Editing a minibinder against a bacterial protein-tyrosine-phosphatase

The target is a bacterial protein-tyrosine-phosphatase: MSRGARQLLFVCSGNICRSPAAEALCRQALEHSGRKGWRVGSCGTLKIPGEPAAPNTIRALDERGVDLEEFRSRPMTYFLLREADWIVCMEQHHVDAVVEELGGDLDLVERIAVITEFHPNPDFRNDAGIYDFVKAPWEEYREGIDELERCVLSLVENLP

The starting minibinder: MITPRELFEELRKDPRLRQFMDEFLEHYEKADEEGKKEVLRIFRMTANAMLSKELGIDPSKEYTLEDYLRFMKEYAEKARQ

All structures and outcomes here are computed predictions, not measurements.

Q: What does I42->K do to the starting binder?

A: Predicted binding is weaker, so the start remains the running best. Isoleucine on the binder's third helix rests against the target's Y78 and F79. Lysine still reaches both rings, but probably pays for bringing a charge onto a greasy surface.

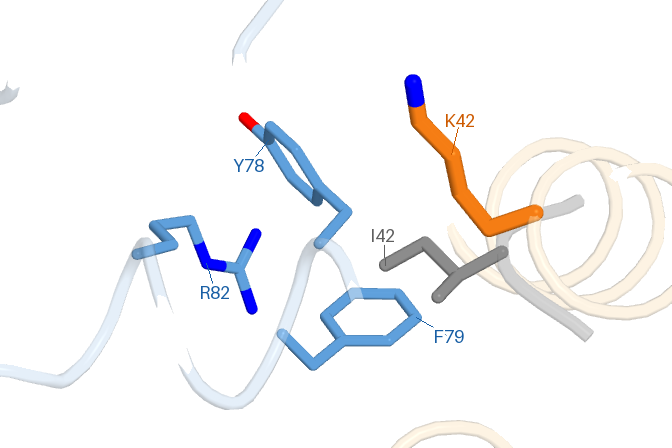
I42->K near the target's Y78, F79 and R82, with the old side chain gray, the new one orange and target residues blue. Here and below, any dashes link polar atoms that lie close in one sampled model; some don't hold up in repeat predictions, and the text doesn't count them.

Q: How does E9->L + I42->V fare?

A: The calculation favors this step, and both edits enter the running best. Position 9, on the first helix, makes no lasting contact with the target before or after. Valine at 42 keeps the target's Y78 and F79 in reach with a smaller nonpolar side chain. The contacts don't explain the gain, and neither edit can be credited alone.

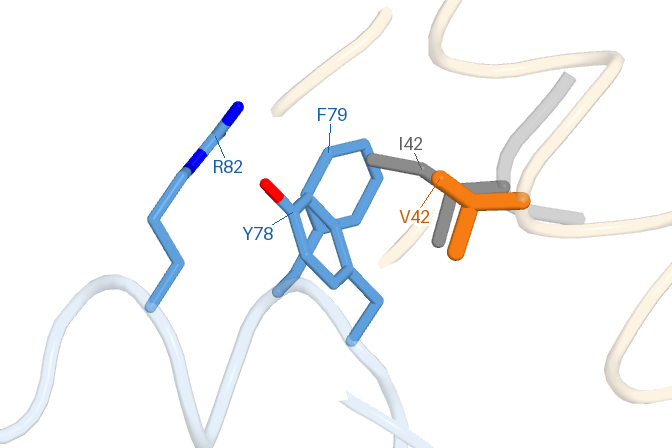
I42->V beside the target's Y78, F79 and R82.

Q: What happens with F20->A?

A: Predicted binding is much weaker, and the edit is dropped. F20, on the binder's second helix, lies against the target's P75. Alanine still touches that proline, but the binder's F24 loses the target's F79, and the binder's Y75 loses the target's P49. Aromatic rings sit well against proline, and this one seems to support the surrounding fit too.

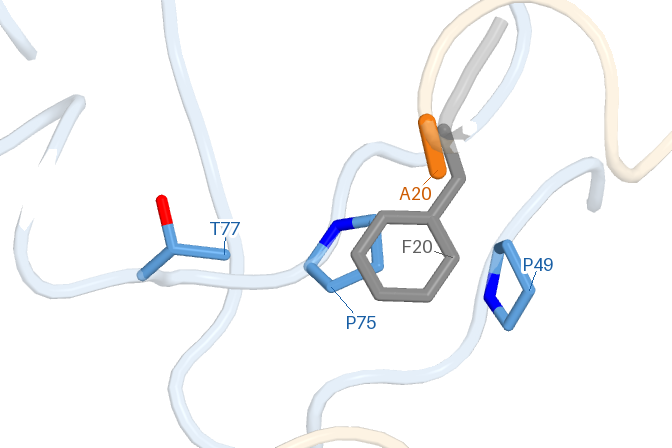
F20->A with the target's P49, P75 and T77.

Q: And E38->K + R41->I, on the third helix?

A: The design is less likely to bind, by the model, and the running best stands. The binder's E38 forms a salt bridge with the target's R82 and leans on F79, while its R41 only grazes the target's Y78. Neither replacement holds on to the target. The lost charge pair is the likelier cause, though the edits come together.

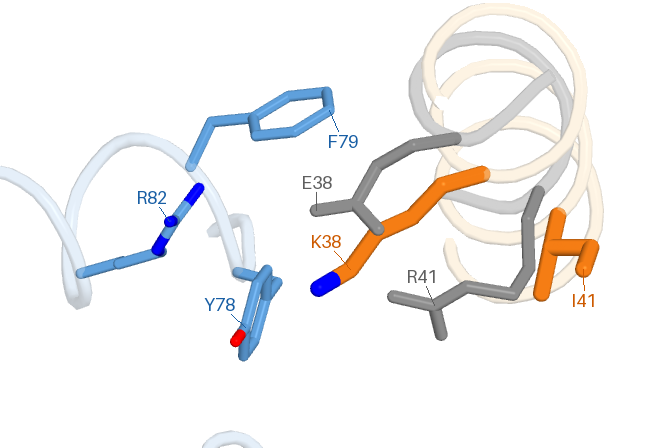
E38->K + R41->I near the target's Y78, F79 and R82.

Q: What is the effect of F24->V?

A: It is strongly disfavored by the calculation and is not kept. The binder's F24, on the second helix, meets the target's F79 ring to ring. Valine is also nonpolar, but appears too short to cross the gap. The binder's Y75 slips off the target's P49 as well.

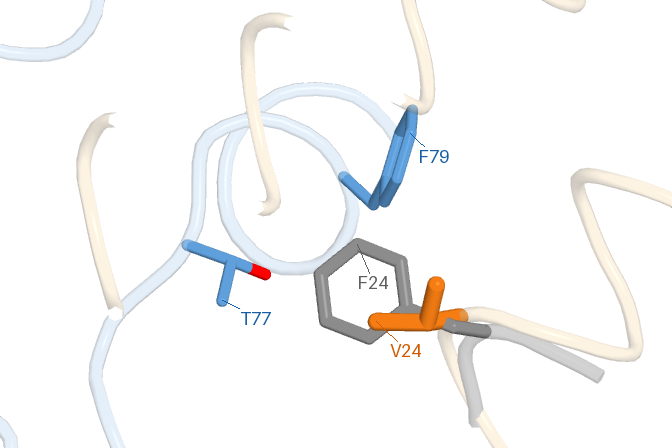
F24->V opposite the target's T77 and F79.

Q: What about A79->R, on the binder's fourth helix?

A: Predicted binding is stronger, and the edit joins the running best. Alanine here has no regular partner on the target. Arginine is long and positively charged, and forms a salt bridge with the target's loop residue E51. That new pairing plausibly accounts for the gain.

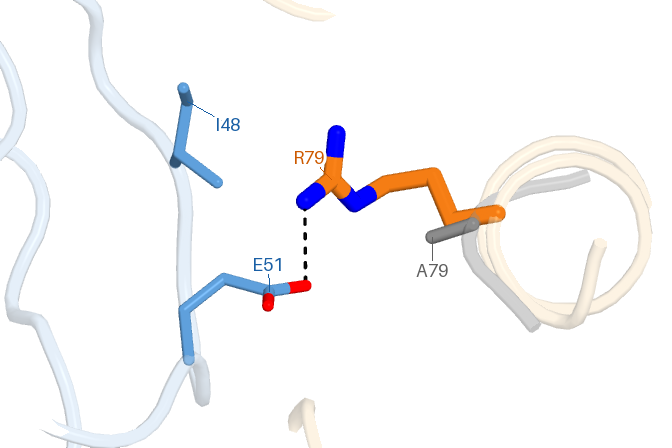
A79->R near the target's I48 and E51.

Q: How does R16->V + L17->Y + K37->E + M45->G turn out?

A: By the model, the design is more likely to bind, and all four edits are carried forward. The binder's R16 only skims the target's P49 and G50, whereas valine settles against P49. Tyrosine at 17 keeps leucine's contact with that proline. Position 37 stays clear of the target, and glycine at 45 gives up faint contacts with the target's Y78 and E101.

Elsewhere, the binder's Q19 and R79 gain hydrogen bonds to the target's backbone at R72 and P49 respectively, and its E38 regains the salt bridge with R82. A snugger fit around P49 may help, but no single edit can claim the result.

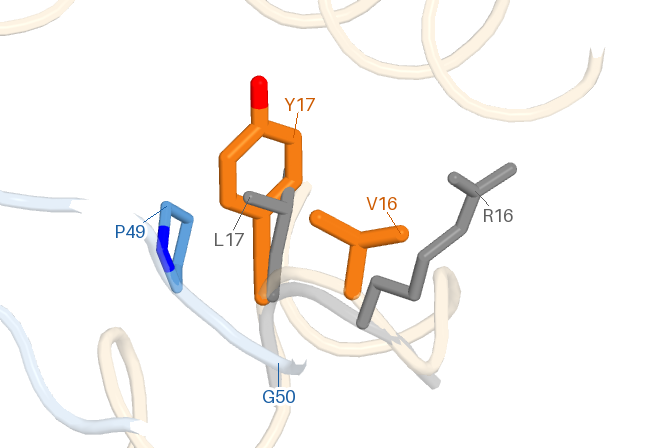
R16->V + L17->Y beside the target's P49 and G50.

Q: What comes of E23->S + Y75->Q?

A: Predicted binding falls sharply, so neither edit stays. On the binder's second helix, serine cannot replace E23's salt bridge with the target's R74. On the fourth, glutamine only brushes the target's P49, which tyrosine covers. The binder's R79 moves against that proline, evidently without making up for the losses.

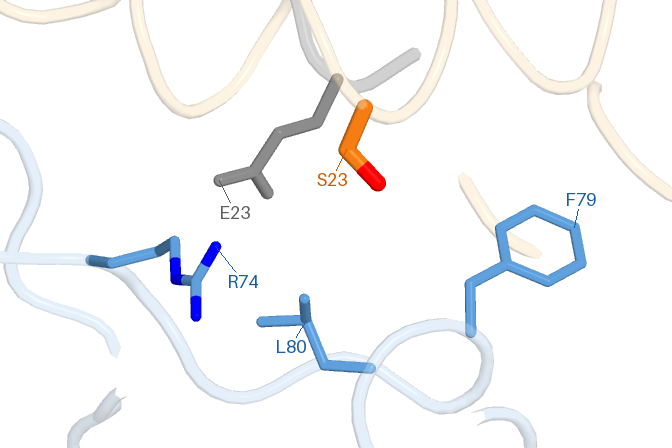
E23->S with the target's R74, F79 and L80.

Q: Where does Q19->F + E23->T + M50->L + K53->R lead?

A: To a design far less likely to bind, by the model, which is set aside. Phenylalanine at 19 loses glutamine's hold on the target's R72 backbone and R74. Threonine at 23 trades the R74 salt bridge for contact with the target's F79. Leucine at 50 keeps the target's P49 but lets go of K47.

Arginine at 53 does gain a hydrogen bond to the backbone of the target's L46, a residue the lysine hardly reaches. The losses presumably outweigh it.

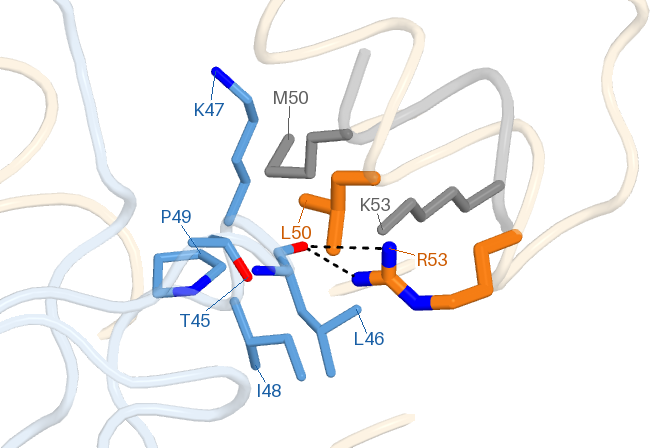
M50->L + K53->R along the target's T45, L46, K47, I48 and P49.

Q: What does the model make of E23->D + E26->K + V39->A + V42->E?

A: It strongly disfavors them, and the running best is unchanged. Aspartate at 23 preserves the salt bridge with the target's R74, and alanine at 39 still touches the target's F79. Lysine at 26, a position previously out of contact, pairs with the target's E83 but sits near its positive R39. Glutamate at 42 puts a charge against the target's Y78 and F79, close to its negative E101. Repulsion may contribute, along with the binder's Q19 losing its backbone hydrogen bond.

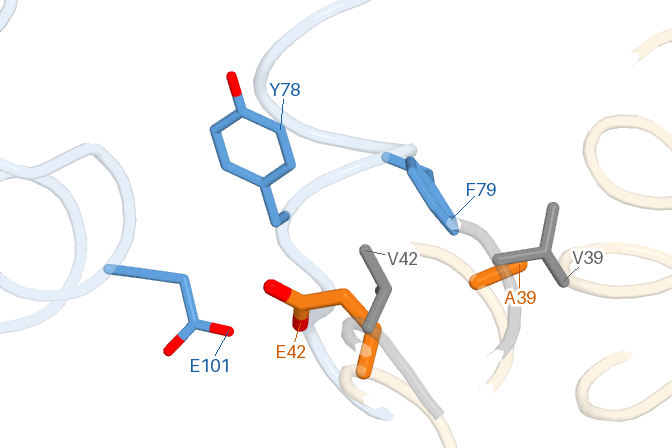
V42->E + V39->A near the target's Y78, F79 and E101.

Q: How about V16->A + F20->K + E23->L + V42->L?

A: The calculation heavily disfavors this step, and it is discarded. The model cannot place the binder reliably, so the new contacts are unknown. The edits shrink a side chain touching the target's P49, put a charge where a ring meets P49 and P75, remove the partner of the target's R74 and add bulk beside its Y78 and F79. The blame cannot be divided.

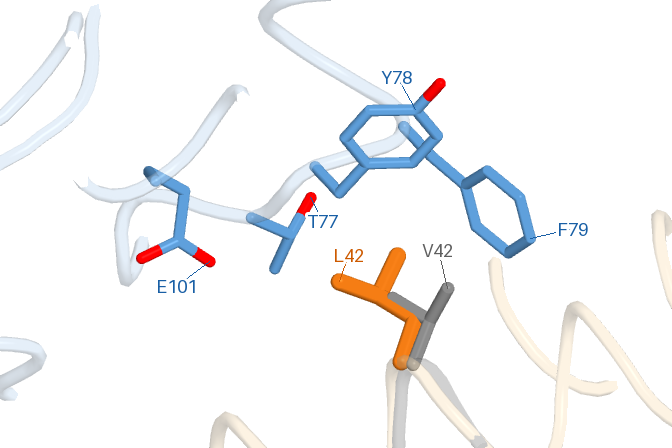
V42->L laid onto the earlier design's pose, with the target's T77, Y78, F79 and E101.

Q: What follows from F20->G + E23->R + F24->Y + H27->N?

A: Predicted binding is far weaker, with no trustworthy arrangement of the complex, and nothing is kept. All four sit on the binder's second helix. In the running best, F20 covers the target's P49 and P75, E23 pairs with R74, F24 meets T77 and F79, and H27 touches F79 and hydrogen bonds to E83. Disturbing that whole face may be too much, and glycine also tends to destabilize helices.

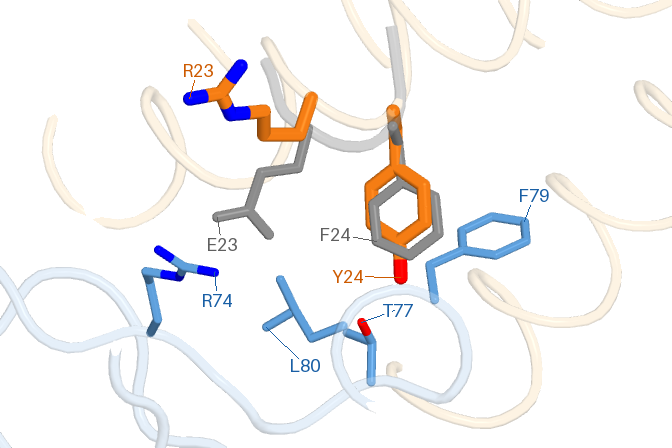
E23->R + F24->Y laid onto the earlier design's pose, with the target's R74, T77, F79 and L80.

Q: And E23->R + V42->N?

A: This design is much less likely to bind, by the model, and is dropped. Its position on the target is again uncertain. Judging from the old contacts, arginine would face the target's R74 with a like charge, and asparagine would bring a polar amide to the target's Y78 and F79.

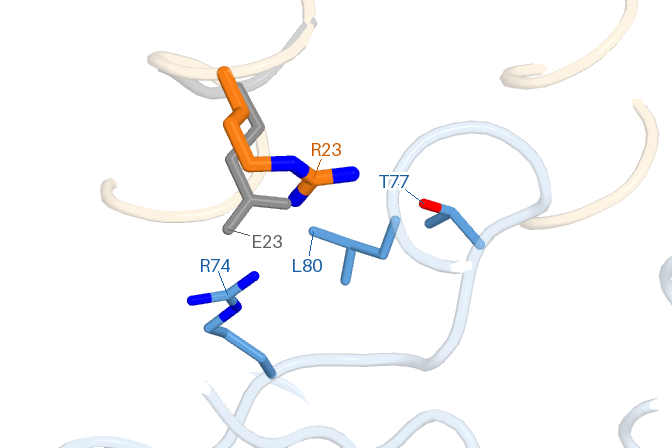
E23->R laid onto the earlier design's pose, with the target's R74, T77 and L80.

Q: How does Y17->M + F24->L compare with the running best?

A: Its predicted binding is much weaker, so both edits are left behind. Methionine at 17 still meets the target's P49, and leucine at 24 keeps the target's F79 but loses T77. The binder's F20 and V42 pick up T77 while leaving P49 and Y78 respectively, and its Q19 loses the backbone hydrogen bond. Removing the rings seems to shift how the binder sits.

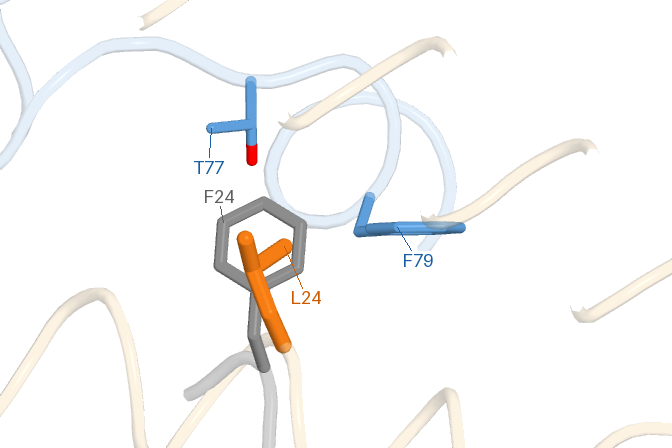
F24->L opposite the target's T77 and F79.

Q: What does F24->L + V42->A do?

A: It is disfavored by the calculation and not adopted. Leucine at 24 now holds neither T77 nor F79 on the target, and alanine at 42 keeps F79 but loses Y78. The binder's T46 gains contact with the target's K47 and P75, while its Q19 again loses the hydrogen bond. The smaller side chains probably leave the aromatic patch underfilled.

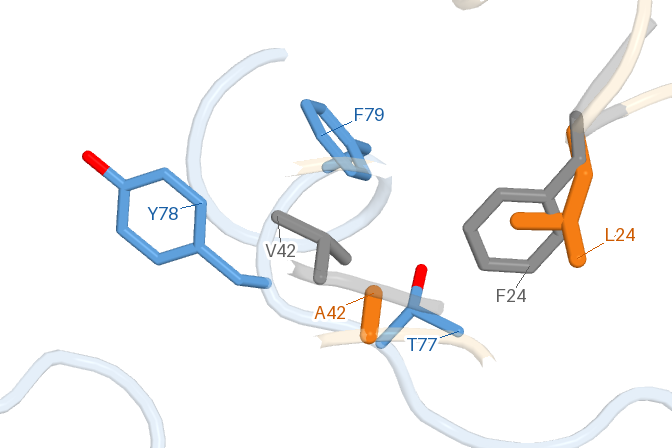
V42->A + F24->L with the target's T77, Y78 and F79.

Q: What happens with Q19->F alone?

A: Predicted binding weakens, and glutamine stays. On the binder's second helix, it hydrogen bonds to the backbone of the target's R72 and lies along R74. Phenylalanine rests against R72 but cannot form that bond, and the binder's F24 loses the target's T77. This spot appears to suit a polar side chain.

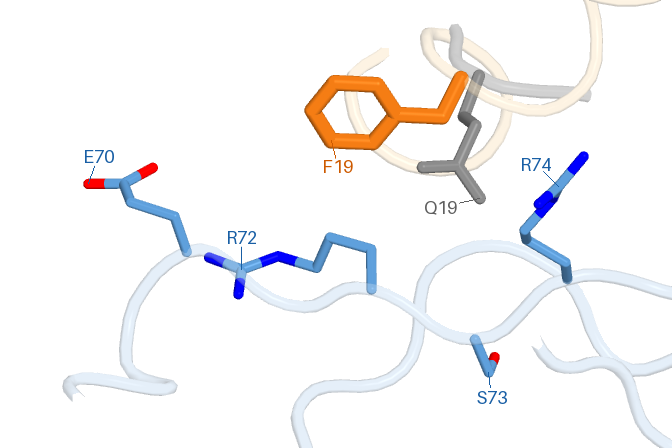
Q19->F near the target's E70, R72, S73 and R74.

Q: What is the outcome of E38->R?

A: The calculation strongly disfavors it, and glutamate is retained. The binder's E38 pairs with the target's R82 and lies against F79. Arginine loses the salt bridge and scarcely reaches F79, and the binder's Q19 loses its hydrogen bond too. Together with the earlier lysine variant, this suggests that R82 needs an opposite charge facing it.

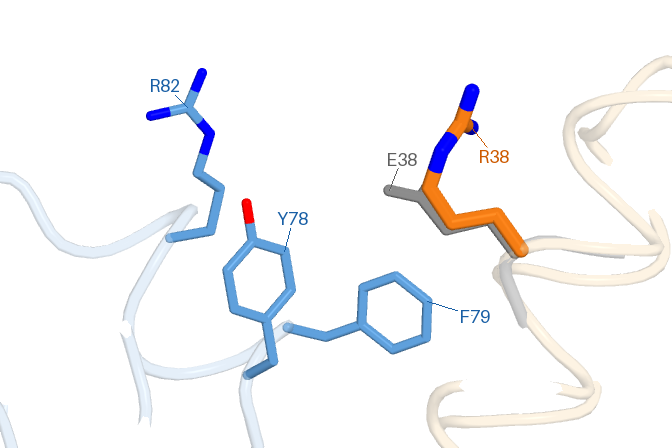
E38->R near the target's Y78, F79 and R82.

The best design overall carries E9->L + R16->V + L17->Y + K37->E + I42->V + M45->G + A79->R. Its interface is modelled with confidence, and its predicted binding is much stronger than the start's.

Its sequence is: MITPRELFLELRKDPVYRQFMDEFLEHYEKADEEGKEEVLRVFRGTANAMLSKELGIDPSKEYTLEDYLRFMKEYAEKRRQ

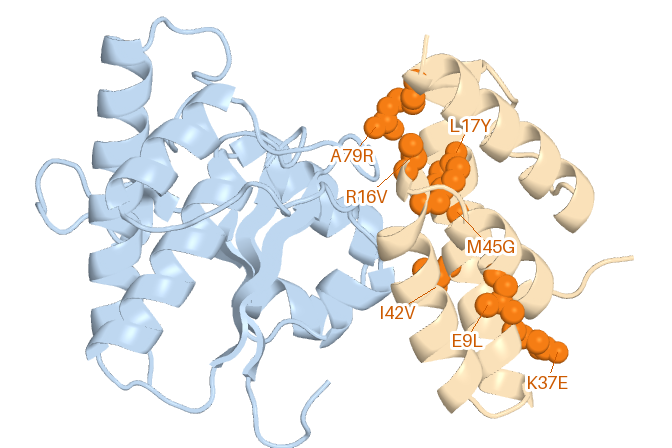
The whole final complex, with the target pale blue, the binder pale orange and the side chains that differ from the start as orange spheres.

For this target, the predictions favor a binder that covers two nonpolar patches. The target's P49 and P75 are met by phenylalanine at binder position 20, with V16, Y17, M50 and Y75 gathered around P49. The target's Y78 and F79 are covered by phenylalanine at 24, H27, V39 and a compact nonpolar residue such as valine at 42. Around these patches, the model prefers matched polar partners: acidic residues at 23 and 38 for the target's R74 and R82, arginine at 79 for its E51, and glutamine at 19 for its R72 backbone.

The predictions argue against shrinking the rings at binder positions 20 and 24, putting a charged or polar group at 42, or facing the target's arginines with positive charges. The evidence is firmest at 19, 20, 24, 38, 42 and 79, where edits are tried alone.